Interviewer: What is the target, and where does the binder sit?

Designer: It is an HPr family phosphocarrier protein from Eubacteriales. A 91-residue minibinder covers a mostly helical patch of hydrophobic and polar side chains. All structures and outcomes here are computational predictions, and none has been measured.

Interviewer: The target sequence is: MIKVPVNFKRTEDAVEFVKIANEYPFQMDLASGSRIVDAKSLLGTIAISQAEGLSLRIYSNPSPSTEQLLNAMQNYL

The starting binder, our first baseline, is: SSSKYKKKLRKIAKELKKKAGKSKIALLYIADFEHAVDRLPQSKHPKKVFELLLKLAKVILKFADKGGKFNEEILQEGAETIDKTLDVIAQ

Folding the sequences together gives this model.
């Protein structure tokens, strides 16, 4: 599992993040404390986007494709 | 029974998809609606969940009618509605 901090400045950032997440086959969650939402869910991501301590969980081992994903969403990490 | 609600909401999702066209944001919005519809039978309050999902469908329709492009106010309204729906499902 890969775990990285995430920060959304605006709702537009959360929307673009979700579009990128939906381009990859990995199961992924956003988490803040006990709150967990599917990172591919548009409305779930918007709802959690301003929470403190937000992190992305990618349920995969590191690989070239996980690096590509993290690179594509770098502006929000 | 909750299967009647689920069947009606799935018909609504079909109509929303027609109005969404190729809008990626609108289609993601409808996907969230459909996932909540799938969870309706788990709720102890299926009529309340049904009413909230009808409200969400109206928000999605408003989004599509305004061109299906980024609109923060309508997206936030949808996020609030889905949060409340999931809270009721979890009760």
């Amino acid at each position: 599992m890969i775990k990285v901090p995430v920060n959304f400045k605006r709702t537009e950032d959360a929307v673009e993040f979700v579009k990128i997440a939906n381009e990859y086959p990995f199961q992924m969650d956003l988490a803040s404390g006990s709150r967990i939402v599917d990172a591919k869910s548009l409305l779930g991501t918007i709802a959690i986007s301003q929470a403190e301590g937000l992190s992305l969980r990618i349920y995969s081992n590191p690989s070239p494709s996980t690096e590509q994903l993290l690179n594509a969403m770098q502006n929000y990490l | 029974s909750s299967s009647k609600y689920k069947k009606k909401l799935r018909k609504i999702a079909k109509e929303l998809k027609k109005k969404a066209g190729k809008s990626k944001i609108a289609l993601l919005y409808i996907a969230d609606f459909e996932h909540a519809v799938d969870r309706l039978p788990q709720s102890k309050h299926p009529k309340k969940v049904f009413e909230l999902l009808l409200k969400l469908a109206k928000v999605i329709l408003k989004f599509a009618d305004k061109g299906g492009k980024f609109n923060e106010e309508i997206l936030q309204e949808g996020a609030e509605t889905i949060d409340k729906t999931l809270d009721v499902i979890a009760q």

What does the first round, I25E/A79L/I82S, do?

Designer: Binder Ile25 touches target Val15, Ala79 meets target Ile46 and Ala47, and Ile82 rests on target Leu43. The variant comes out far behind in the prediction, with no reliable pose. Making two hydrophobic contacts polar may contribute.

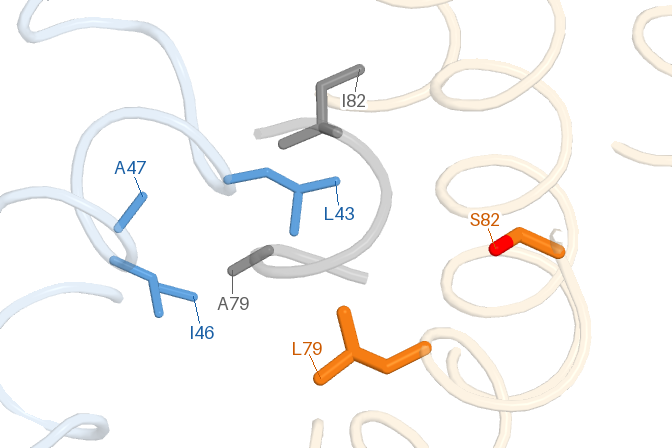
A79L/I82S overlaid on the baseline pose near target Leu43, Ile46 and Ala47, with old side chains gray, new ones orange and target residues blue. Dashes in these pictures mark polar contacts in a single prediction; the text goes by what most predictions agree on, which may be fewer bonds.

Interviewer: And S1M/F70Y/I74D?

Designer: The binder's loop residue Phe70 covers target Thr11, Glu12 and Val15, while Ser1 and Ile74 make no lasting contact. The modelled interaction gets much weaker. Placement becomes uncertain, and no single mutation can be blamed.

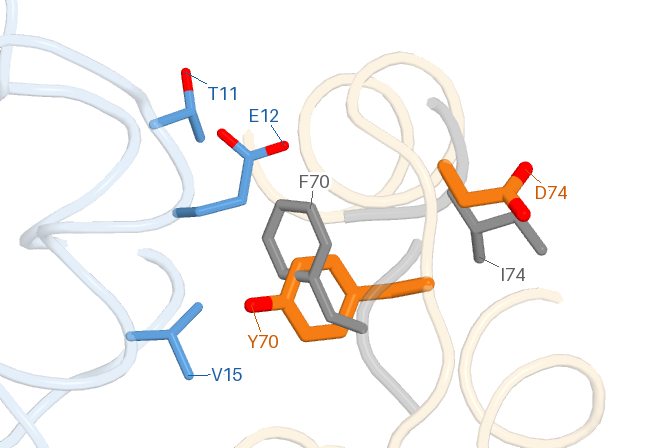
F70Y/I74D with target Thr11, Glu12 and Val15.

Interviewer: What about L28Y/F70M/A79L?

Designer: Besides Phe70 and Ala79, this changes binder Leu28, which lies against target Leu42. It is expected to hurt badly. No dependable complex emerges, perhaps because the reshaped side chains no longer fit.

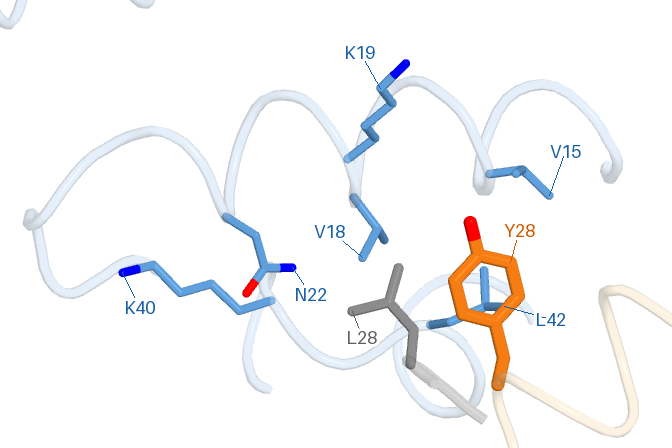
L28Y near target Val18 and Leu42.

Interviewer: How does D32L fare?

Designer: Binder Asp32, on helix 2, hydrogen-bonds to target Ser41 and the backbone of Leu42 and Leu43. The mutant is predicted to bind far more weakly and has no settled pose. Leucine's side chain cannot form those bonds, which probably explains it.

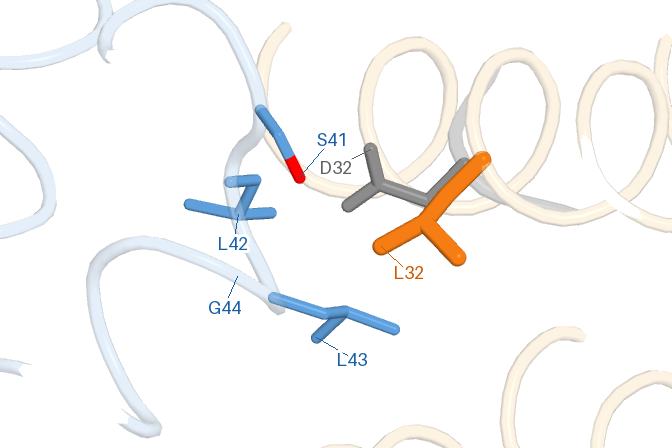
D32L overlaid on the baseline pose beside target Ser41, Leu42 and Leu43.

Interviewer: And G78I?

Designer: Gly78, on binder helix 4, only grazes target Leu43. Isoleucine falls far behind in the prediction, leaving the placement unclear. There may be too little room for a bulky side chain.

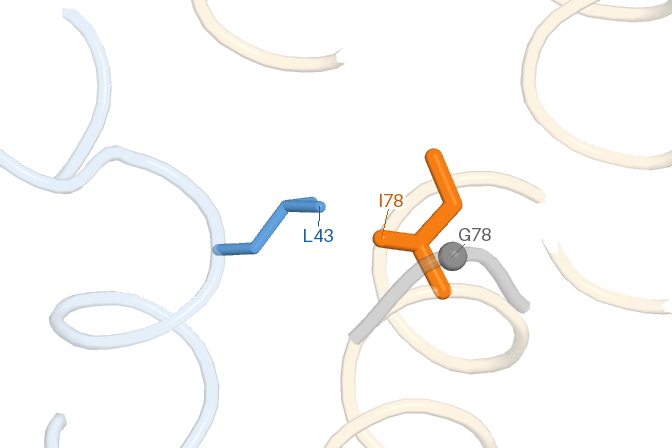
G78I beside target Leu43.

Interviewer: What happens with A36L/F70Y/L75F?

Designer: Binder Ala36 has no steady partner, Phe70 covers the patch around target Val15, and Leu75 touches target Ile46. The modelled interaction weakens sharply. Without a trustworthy pose, crowding by the larger residues is only a guess.

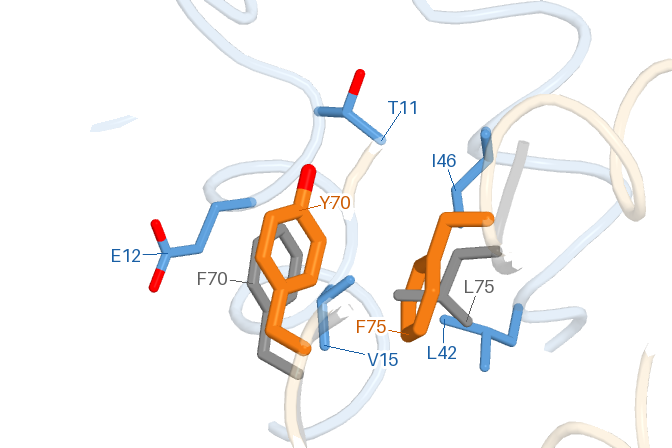
L75F/F70Y with target Thr11, Val15 and Ile46.

Interviewer: And F70Q by itself?

Designer: Replacing the ring that lies over target Thr11, Glu12 and Val15 is expected to hurt greatly. The binder finds no clear position. Flexible, polar glutamine probably cannot substitute for a broad nonpolar face.

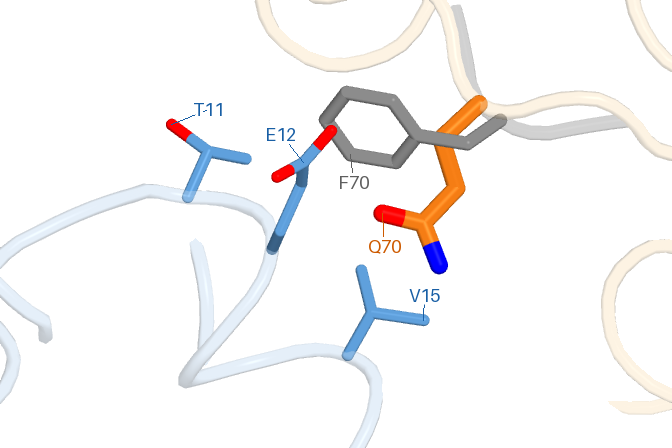
F70Q beside target Thr11, Glu12 and Val15.

Interviewer: What about F70R?

Designer: This swaps the same ring for a positive charge near target Glu12. Predicted binding is much weaker, with no convincing pose. Any charge attraction apparently fails to repay the lost packing.

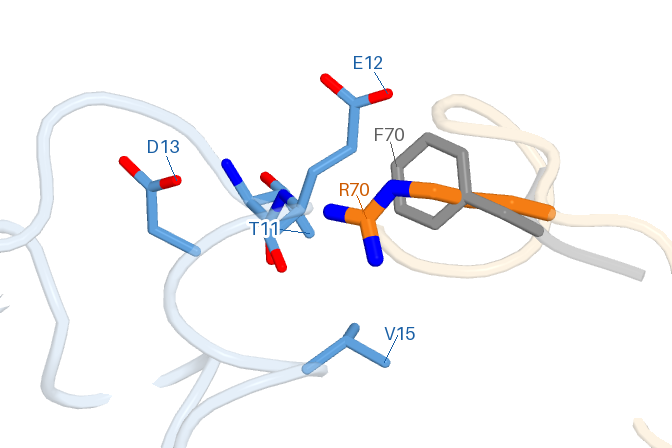
F70R overlaid on the baseline pose near target Glu12, Asp13 and Val15.

Interviewer: And F70K/L75K/A79I?

Designer: Those binder positions together span target Thr11, Glu12, Val15, Ile46 and Ala47. The combination lands far behind in the prediction and cannot be placed reliably. Burying lysines against nonpolar surface is a plausible cost.

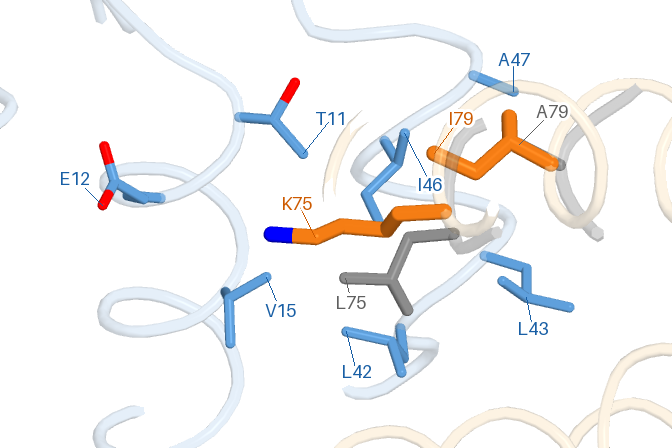
A79I/L75K overlaid on the baseline pose near target Ile46 and Ala47.

Interviewer: What does A79S do?

Designer: Binder Ala79 sets its methyl group against target Ile46 and Ala47. With serine, the modelled interaction gets far weaker and the pose doubtful. The hydroxyl may give up water without finding a hydrogen-bond partner.

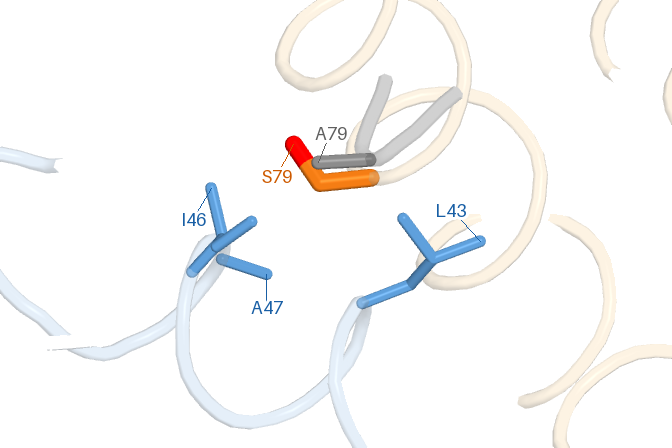
A79S with target Leu43, Ile46 and Ala47.

Interviewer: And I82F?

Designer: Binder Ile82 rests on target Leu43. The mutant is predicted to bind much more tightly and becomes the baseline. Phe82 reaches both Leu43 and Gly44 of the target, and binder Ala79 now meets Leu43 too. The ring probably fills space left open by glycine's lack of a side chain.

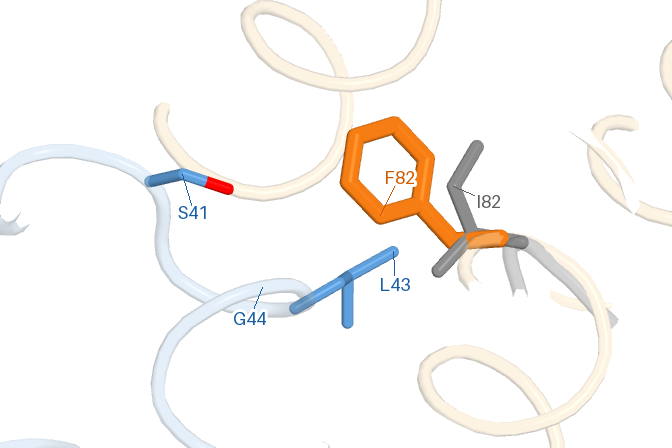
I82F beside target Leu43 and Gly44.

Interviewer: How does D32E/Q76K/A79V compare with that?

Designer: Binder Asp32 bonds to the stretch around target Ser41, Gln76 bonds to target Thr11, and Ala79 touches target Leu43, Ile46 and Ala47. The set is expected to hurt severely. No credible pose remains, possibly through disturbed hydrogen bonds or crowding.

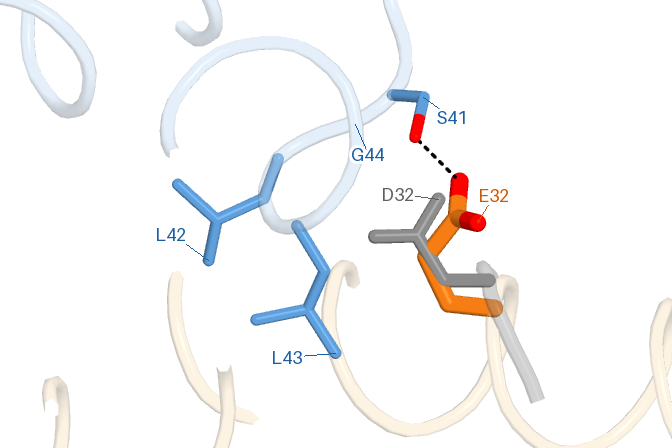
D32E beside target Ser41, Leu42 and Leu43.

Interviewer: And Y29M/A64I/D83Q?

Designer: Binder Tyr29 contacts target Leu42 and Leu43, Asp83 touches target Ala47, and Ala64 has no steady partner. This comes out ahead in the prediction, so all three join Phe82 in the baseline. Met29 keeps only target Leu43, Gln83 just brushes target Ala47, and Ile64 stays unengaged. Binder Ile25 also loses a contact with target Lys19. These sparser contacts don't explain the gain.

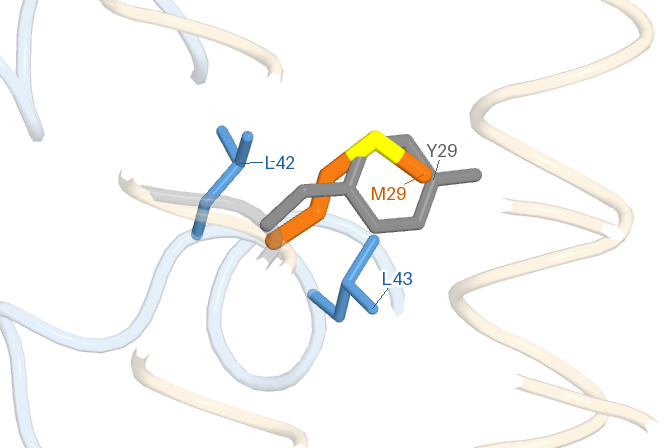
Y29M with target Leu42 and Leu43.

Interviewer: What about L56I/F70H/A79W?

Designer: Binder Leu56 skims target Leu43, Phe70 covers target Thr11, Glu12 and Val15, and Ala79 meets target Leu43, Ile46 and Ala47. Predicted binding drops steeply. Ile56 loses its light touch and His70 loses target Val15. Trp79 keeps alanine's partners, but its bulk may shift helix 4: Glu72's packing and Gln76's hydrogen bond with target Thr11 disappear, as does Phe82's contact with target Gly44.

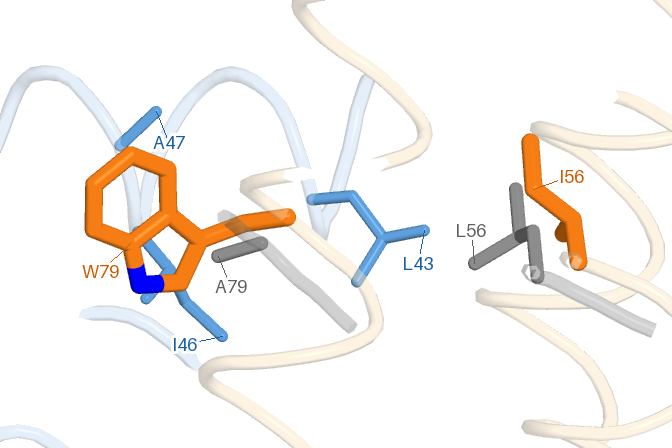
A79W/L56I with target Leu43, Ile46 and Ala47.

Interviewer: And G78M?

Designer: Binder Gly78 still hardly reaches target Leu43. The modelled interaction becomes much weaker. Met78 settles against that leucine while binder Ala79 loses it, although Met29 gains target Leu42 and Leu75 gains target Thr11. As with isoleucine, bulk here may disturb how the helix sits.

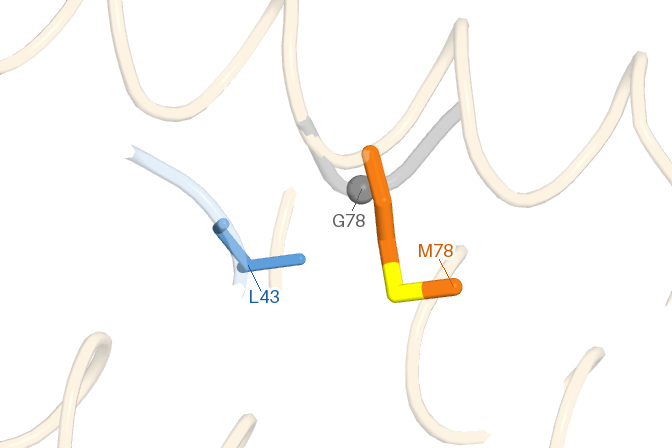
G78M beside target Leu43.

Interviewer: What does Q76M/G78P/Q83L do?

Designer: Binder Gln76 hydrogen-bonds to target Thr11, while Gly78 and Gln83 lightly touch target Leu43 and Ala47, respectively. This round comes out behind in the prediction. Pro78 and Leu83 make fuller contact with those partners, but Met76 only grazes target Ile46, and binder Lys24 meets the like-charged target Lys19. The lost bond, repulsion or proline straining the helix could each contribute.

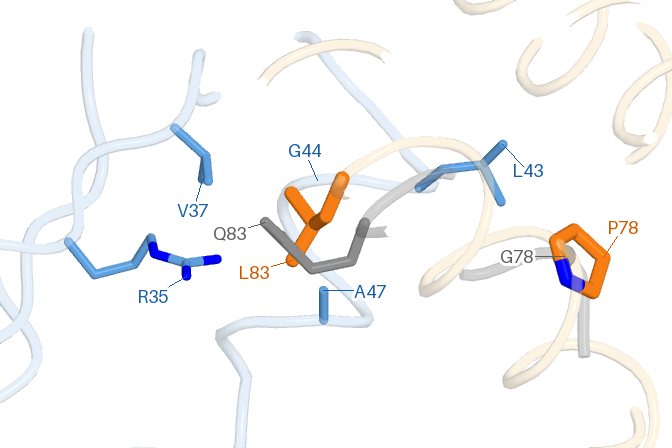
Q83L/G78P with target Leu43 and Ala47.

Interviewer: Which design is best overall?

Designer: The one carrying Y29M/A64I/I82F/D83Q, which has a confidently modelled interface and is predicted to bind much more tightly than the start: SSSKYKKKLRKIAKELKKKAGKSKIALLMIADFEHAVDRLPQSKHPKKVFELLLKLAKVILKFIDKGGKFNEEILQEGAETFQKTLDVIAQ

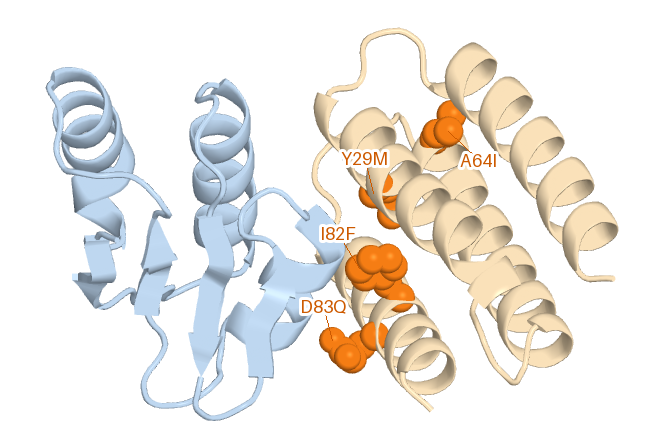
The final complex, with the target pale blue, the binder pale orange and the Y29M/A64I/I82F/D83Q side chains as orange spheres.

Interviewer: So what does this target want from a binder?

Designer: The predictions favor nonpolar cover for target Leu42, Leu43 and Ile46, supplied by binder Leu28, Met29, Leu75, Ala79 and Phe82, with Ile25 and Phe70 over target Val15. Single mutations support phenylalanine at binder positions 70 and 82, a hydrogen-bonding aspartate at 32, glycine at 78 and alanine at 79. Binder Glu72 and Gln76 add hydrogen bonds to target Thr11, though neither is tested alone.

The predictions disfavor polar or charged replacements at 70, a nonpolar one at 32, bulk at 78 and a hydroxyl at 79. Larger residues at 79 also look risky, but they appear only alongside other mutations.